# A minibinder for a DUF4251 protein from Dyadobacter

The starting design is a 68-residue, three-helix binder that lays its first two helices against a DUF4251 domain-containing protein from Dyadobacter. All structures and outcomes described here are computed predictions, not experimental measurements.

Target: MKKLFLIALLCTSCARLVPLKNQYDEQSRIAVISRPLQDVLDDFALLAVENSYPVESSDARSGLITVGPTKFPRHGGFESKSGRVPNPDAFIVAERYSDQYPDRTDKFTFTASWNLLIVPVDSRTTRIRIKLYDTKAFTSDYTLKGKSTGRFENWLIEQLSKK

Starting design: SKEREELAKNPKGFWKFVGEFMPKERINKYEQAALKNVDKAEKEGKLTKEEAKKLKEKLVKFVKAAMQ

Modelled complex:
């Protein structure tokens, strides 16, 4: 009787980490762009300057560029109870505690690290692969696991493609 | 403060990428874009005049290293 009463009190008063309901495809995105390698690299370099992307390392032989934790202001999200994400522009959707409001993203910093593989297919065609990892939302107090929605990857592919 | 810390975050990796991947004659284009970002931050009040000057000096050093 005491055990059952104590368990019932804990269940009614506990904030719990709520698992994500939706399936998020976190596989890398691959695109073939009808542009020469140097044009794609030039546009990426300008984009990285404009957005202050924290490039950590690069390897010209493989074409791999590694980018450290990148902040996505206004592009963070949480799921509602139904699984809907109130922010339709979310790049990162994170888990939340059960007592958090799913539309209150402003106190969290949403980040991902990512890599970009840029390689020539031929003199007029470039293949890119983008992969996000270490996706998360955090405050000074705690960190929540996140998932990519694919929107950042698709946006980047679009920026690197011609009109 | 926070804006200054973000703007001062190490651009070293970017300029190493530029130096390794890009023809040297294109580096000036990226330098000019970065300098414009610093000027914009100063104009918007996110940087003081002195902070913008120091950041430009740091930027020029990274670009010079990328040219070598």
């Amino acid at each position: 009787m005491k055990k059952l009463f104590l368990i019932a009190l804990l269940c009614t008063s506990c904030a719990r980490l709520v698992p994500l309901k939706n399936q998020y495809d976190e596989q890398s995105r691959i695109a073939v762009i009808s542009r020469p390698l140097q044009d794609v690299l030039d546009d990426f370099a300008l984009l990285a300057v404009e957005n202050s992307y924290p490039v950590e390392s690069s390897d010209a032989r493989s074409g791999l560029i590694t980018v450290g934790p990148t902040k996505f202001p206004r592009h963070g999200g949480f799921e509602s109870k139904s699984g809907r994400v109130p922010n339709p522009d979310a790049f990162i959707v994170a888990e939340r505690y059960s007592d958090q409001y799913p539309d209150r993203t402003d106190k969290f910093t949403f980040t991902a690290s990512w890599n970009l593989l840029i390689v020539p297919v031929d003199s007029r065609t470039t293949r890119i692969r983008i992969k996000l990892y270490d996706t998360k939302a955090f405050t000074s107090d705690y960190t929540l696991k996140g998932k990519s929605t694919g929107r950042f990857e698709n946006w980047l592919i679009e920026q690197l493609s011609k009109k | 403060s926070k804006e200054r810390e973000e703007l001062a975050k190490n651009p070293k990796g970017f300029w190493k990428f530029v130096g390794e991947f890009m023809p040297k004659e294109r580096i000036n284009k990226y330098e000019q874009a970065a300098l414009k970002n610093v000027d914009k931050a100063e104009k918007e009040g996110k940087l003081t005049k002195e902070e913008a000057k120091k950041l430009k000096e740091k930027l020029v050093k990274f670009v010079k290293a990328a040219m070598q």

The binder's Phe14, Phe17 and Phe21 sit along the target's helix spanning Gln38 to Glu50 and the adjoining strands. Its Lys29 and Tyr30 meet the target's Asp42.

Each step mutates the best design so far, called the reference, and is compared with it.

## The first helix and its loop

What comes of phenylalanine 17 to isoleucine, phenylalanine 21 to leucine and methionine 22 to threonine?

Phe17 lies against the target's Phe44, Ala45, Ser58 and Ile65, Phe21 against its Leu41, Ser58 to Ala60, Gly63 and Ile65, and Met22 against its Leu41 and Asp42. The modelled interface deteriorates sharply, with no reliable pose. Smaller side chains probably underfill this patch.

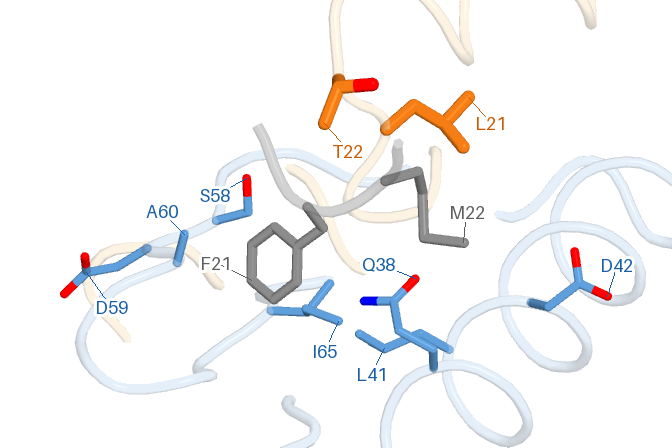
Leu21 and Thr22, overlaid on the earlier pose near the target's Leu41, Asp42 and Ile65, with old side chains gray, new ones orange and target residues blue. Each close-up shows one of several predicted models, with close polar atoms joined by dashes; only those that persist from model to model count as bonds in the text.

How about glutamate 20 to serine, phenylalanine 21 to arginine and proline 23 to threonine?

Glu20 hydrogen-bonds to the target's Ser58, while Pro23 and the Phe21 backbone meet its Gln38. The variant scores far below the reference and cannot be placed confidently. A charge in Phe21's largely nonpolar site is one plausible cause.

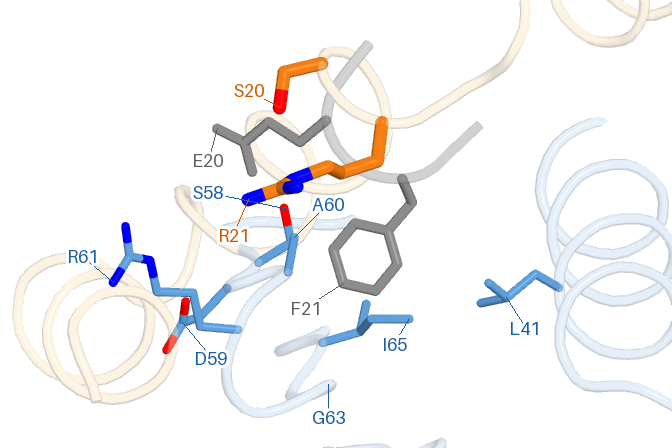
Arg21 and Ser20, overlaid on the earlier pose near the target's Leu41, Ser58 and Ile65.

What follows from phenylalanine 14 to asparagine, phenylalanine 17 to valine and methionine 22 to leucine?

Phe14 covers the target's Ala45, Ala48, Val49 and Val55, continuing the nonpolar row of Met22 and Phe17. The combination is predicted to be very harmful, and its placement is uncertain. Removing two rings likely costs much buried surface.

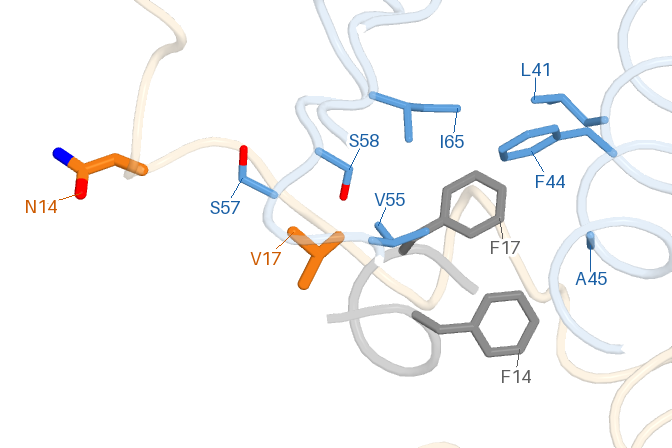
Val17 and Asn14, overlaid on the earlier pose near the target's Phe44, Ala45 and Val55.

## The periphery

Does alanine 65 to glutamate matter?

Ala65, in the binder's third helix, has no lasting contact with the target. The mutation is predicted to be harmless but is not kept. Glutamate makes no steady contact either.

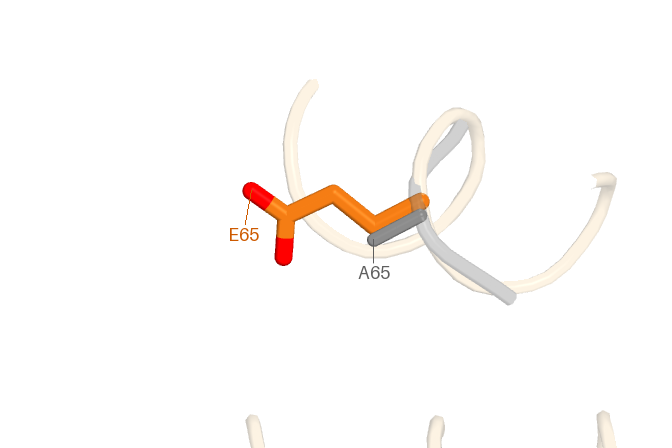
Alanine 65 to glutamate, with no target residue close enough to draw.

And glutamate 6 to tyrosine?

Glu6 forms a salt bridge with the target's Lys71. The variant scores below the reference. Tyr6 finds no steady partner, although the binder's Lys9 and Asn10 now touch the target's Pro54, and Lys9 hydrogen-bonds to its Pro69 backbone. These gains apparently do not repay the lost charge pair.

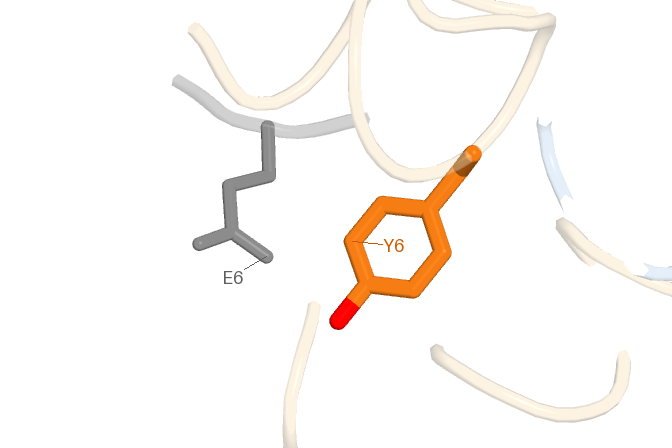
Glutamate 6 to tyrosine, with the old binder overlaid on the new pose and no target residue within drawing range.

## Around the loop and along the helices

What happens with glutamate 20 to histidine, methionine 22 to arginine and proline 23 to asparagine?

The old residues contact the target's Ser58, Leu41, Asp42 and Gln38. Here the modelled interface deteriorates badly, leaving no dependable pose. The loop may miss methionine's nonpolar packing or proline's rigidity.

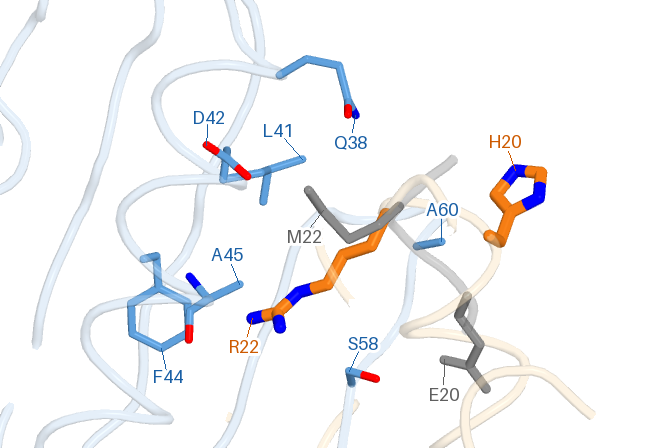
Arg22 and His20, overlaid on the earlier pose near the target's Leu41, Asp42 and Ser58.

What about proline 11 to phenylalanine, glutamate 20 to lysine, arginine 26 to lysine and alanine 65 to glutamate?

Pro11 and Ala65 lack steady contacts, Glu20 bonds to the target's Ser58, and Arg26 grazes its Gln38, Asp39 and Asp42. This design scores above the reference and replaces it.

Lys20 hydrogen-bonds to the target's Ser58 backbone and Lys26 rests on its Asp42, while Phe11 and Glu65 make no steady contact. The binder's Asn10 gains the target's Ser52 backbone and Pro54, and Phe14 loses its contact with the target's Val55. Lysines may suit this acidic surface, but no mutation can be credited individually.

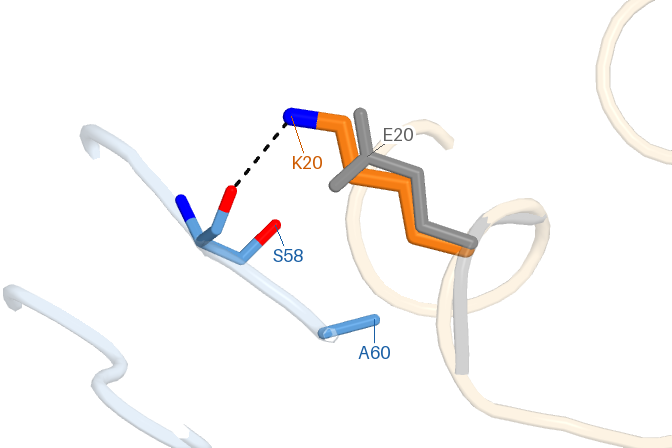
Glutamate 20 to lysine, beside the target's Ser58 and Ala60.

How does the binder fare with glycine 13 to tryptophan, phenylalanine 14 to isoleucine and proline 23 to serine?

Gly13 just brushes the target's Val55, Phe14 covers its Ala45, Ala48 and Val49, and Pro23 meets its Gln38. The set is predicted to be severely harmful, and no trustworthy pose emerges. Tryptophan may be too bulky for glycine's place.

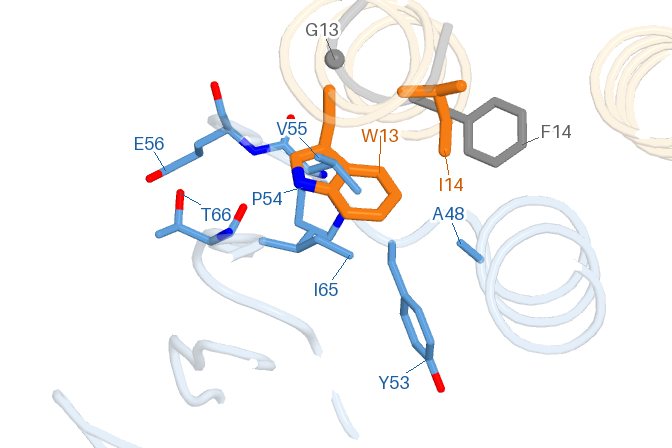
Trp13 and Ile14, overlaid on the earlier pose near the target's Ala48, Tyr53 and Val55.

What is the effect of lysine 20 to threonine, phenylalanine 21 to threonine and tyrosine 30 to serine?

Lys20 and Phe21 hold the target's Ser58 region, while Tyr30 hydrogen-bonds to its Asp42 and covers its Ala45 and Leu46. The result scores far below the reference, without a convincing pose. Short polar side chains probably cannot replace the two rings.

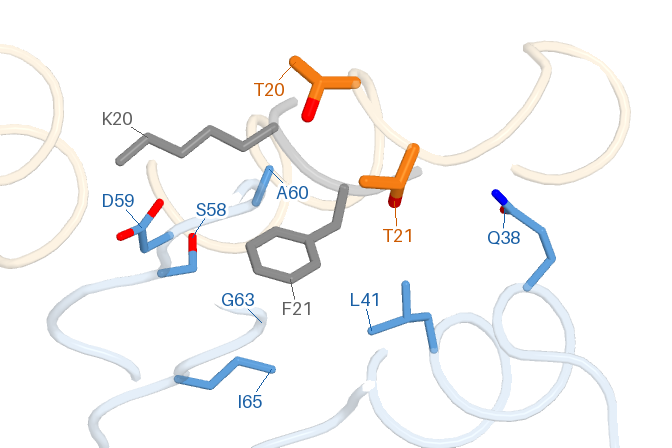
Thr21 and Thr20, near the target's Leu41, Ser58 and Ile65.

And phenylalanine 21 to tyrosine, lysine 26 to histidine, lysine 29 to tryptophan and tyrosine 30 to arginine?

Phe21 occupies its site by the target's Ile65. The other three surround the target's Asp42, with Lys29 forming a salt bridge. The modelled interface deteriorates greatly and the pose is unresolved. Disrupting that cluster could explain it, as could burying a hydroxyl at position 21.

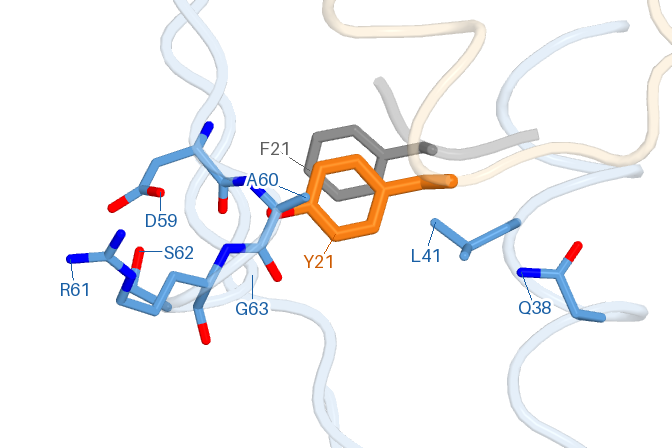
Tyr21, overlaid on the earlier pose near the target's Leu41, Ala60 and Gly63.

## The second helix

What does asparagine 37 to valine do?

Asn37 hydrogen-bonds to the backbone of the target's Val49. The modelled interface improves greatly, and this becomes the reference. Val37 leans on the target's Glu50, the binder's Lys26 gains a salt bridge to the target's Asp42, and Asn10 packs against its Ser52. A small nonpolar side chain may seat the helix better than an amide that must shed water to bond.

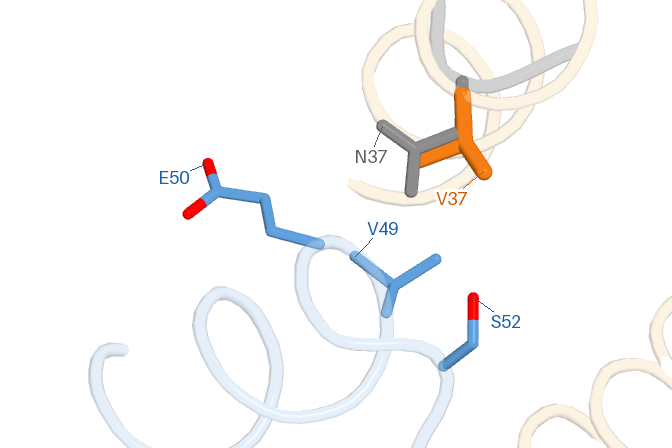
Asparagine 37 to valine, beside the target's Val49, Glu50 and Ser52.

## The central face and its neighbours

Where do phenylalanine 14 to asparagine, phenylalanine 21 to methionine and methionine 22 to histidine lead?

The old trio spans the target's helix from Leu41 to Val49, with Phe21 also reaching its strands. The variant scores far below the reference.

Asn14 bonds to the target's Ala48 backbone, His22 bonds to its Gln38, and Met21 leaves the strands for its Leu41, Asp42 and Ala45. The binder's Lys29 loses its salt bridge, and Tyr30's bond moves to the backbone of the target's Asp42. The new hydrogen bonds seem a poor exchange.

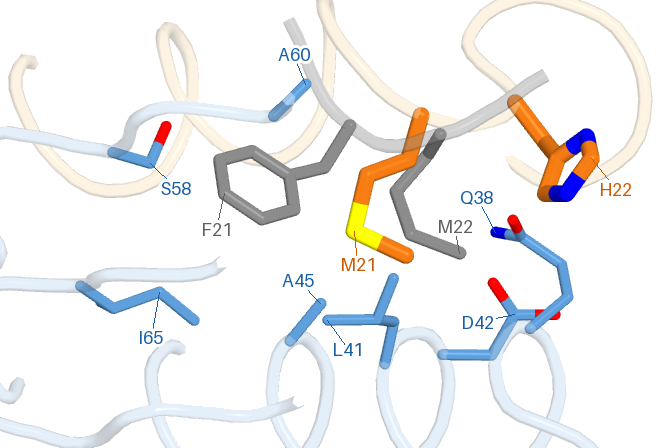
Met21 and His22, near the target's Gln38, Leu41 and Asp42.

How do lysine 16 to serine, phenylalanine 17 to valine and alanine 34 to tyrosine compare?

Lys16 and Ala34 only skim the target's Ser58 and Val49 respectively, while Phe17 sits against its Phe44 and Ile65. Together the mutations are predicted to be very harmful.

Val17 shifts to the target's Val55 through Ser58, Tyr34 meets its Val49, and Ser16 has no steady contact. The binder's Lys20 and Phe21 both lose the target's Ser58, and Phe21 also loses its Leu41, suggesting a displaced first helix.

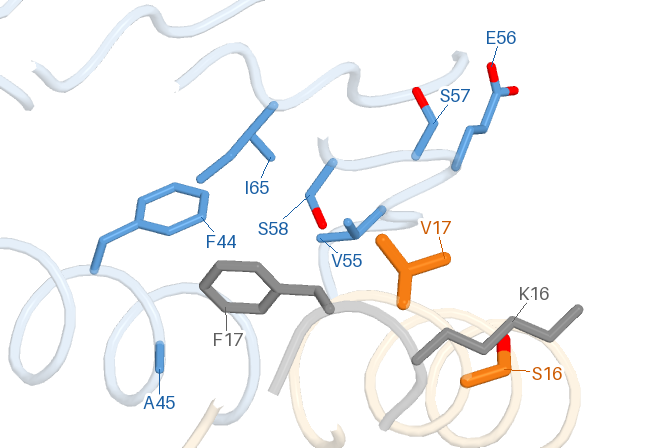
Val17 and Ser16, near the target's Phe44, Val55 and Ser58.

Does valine 18 to alanine make a difference?

Val18 has no persistent target contact. The variant scores about level with the reference and is not adopted. Ala18 also stays clear, though the binder's Trp15 now touches the target's Val49.

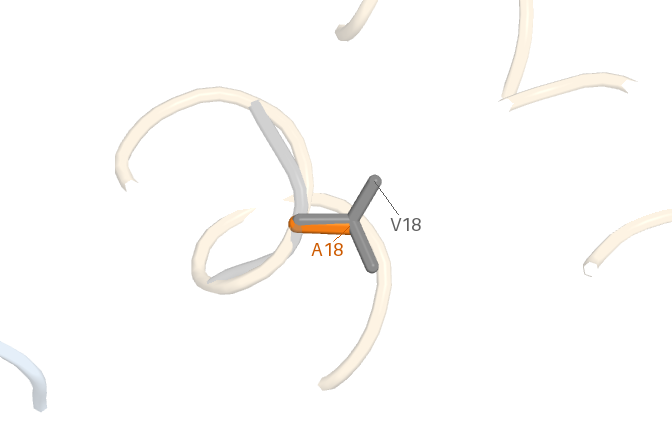
Valine 18 to alanine, with no target residue near enough to show.

What about lysine 12 to glycine, tryptophan 15 to phenylalanine and lysine 58 to leucine?

None of these binder residues steadily touches the target. The trio is predicted to be helpful and is carried into the reference. The replacements make no steady contact either, but the binder's Phe11 now reaches the target's Val49. The effect may be indirect, and the contacts do not identify its source.

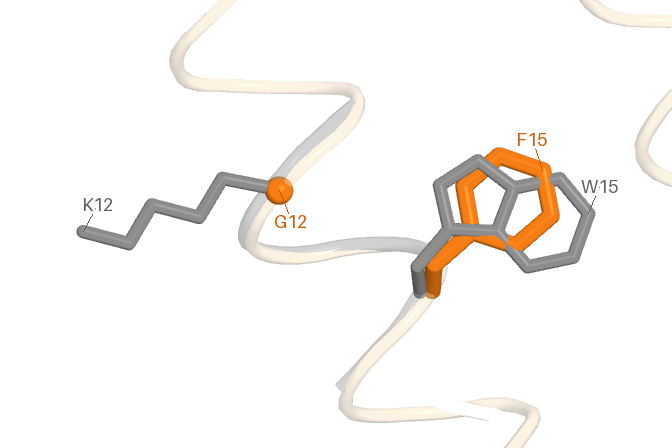
Gly12 and Phe15, with no target residue within drawing range.

What results from phenylalanine 11 to tyrosine, phenylalanine 14 to leucine and methionine 22 to phenylalanine?

Phe11 and Phe14 share the target's Val49, and Met22 lies on its Leu41 and Asp42. The modelled interface is about as good as before, so the reference stays.

Tyr11 bonds to the target's Val49 backbone, Leu14 spreads to its Ser52, Tyr53 and Val55, and Phe22 adds its Ala45. The binder's Phe21 loses its backbone bond to the target's Gln38 and its contact with the target's Gly63. Gains and losses may cancel.

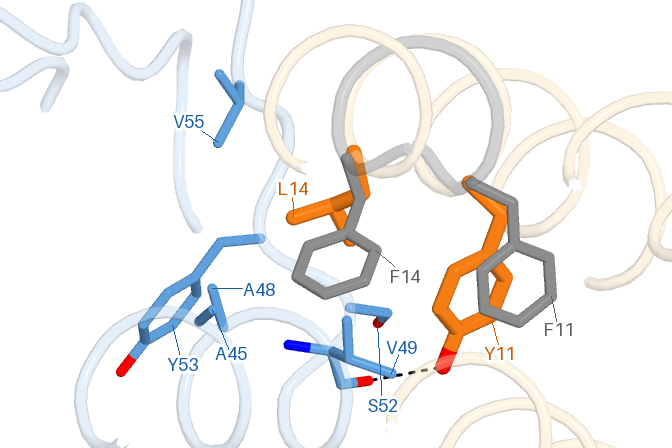
Leu14 and Tyr11, near the target's Ala48, Val49 and Ser52.

## The whole interface

The best design carries Phe11, Gly12, Phe15, Lys20, Lys26, Val37, Leu58 and Glu65. It scores far above the start, with a confidently predicted interface.

Final design: SKEREELAKNFGGFFKFVGKFMPKEKINKYEQAALKVVDKAEKEGKLTKEEAKKLKELLVKFVKEAMQ

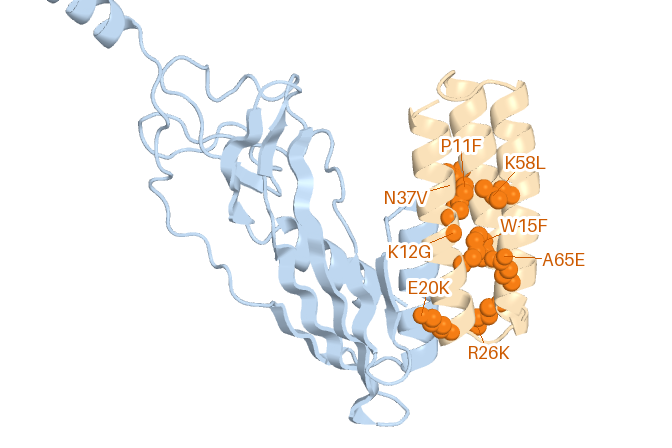
The final complex, with the target pale blue, the binder pale orange and side chains that differ from the start as orange spheres.

What does this target want from a binder?

The predictions favor phenylalanines at binder positions 17 and 21, over the target's Leu41, Phe44, Ala45 and Ile65. Every variant replacing either fares far worse, though always with other mutations present. Positions 14 and 22 appear to need sizeable nonpolar side chains: phenylalanine and methionine, or leucine and phenylalanine in the combination with Tyr11.

Around this core, the models favor Lys26, Lys29 and Tyr30 at the target's Asp42, Lys20 at its Ser58, Glu6 opposite its Lys71, and an aromatic ring at position 11 over its Val49. Valine at binder position 37 gives the clearest single predicted gain, although its contact with the target's Glu50 is not a steady feature of the final model.

The predictions argue against shrinking the rings at 17 and 21, putting polar or charged groups in the nonpolar core, and breaking the salt bridges.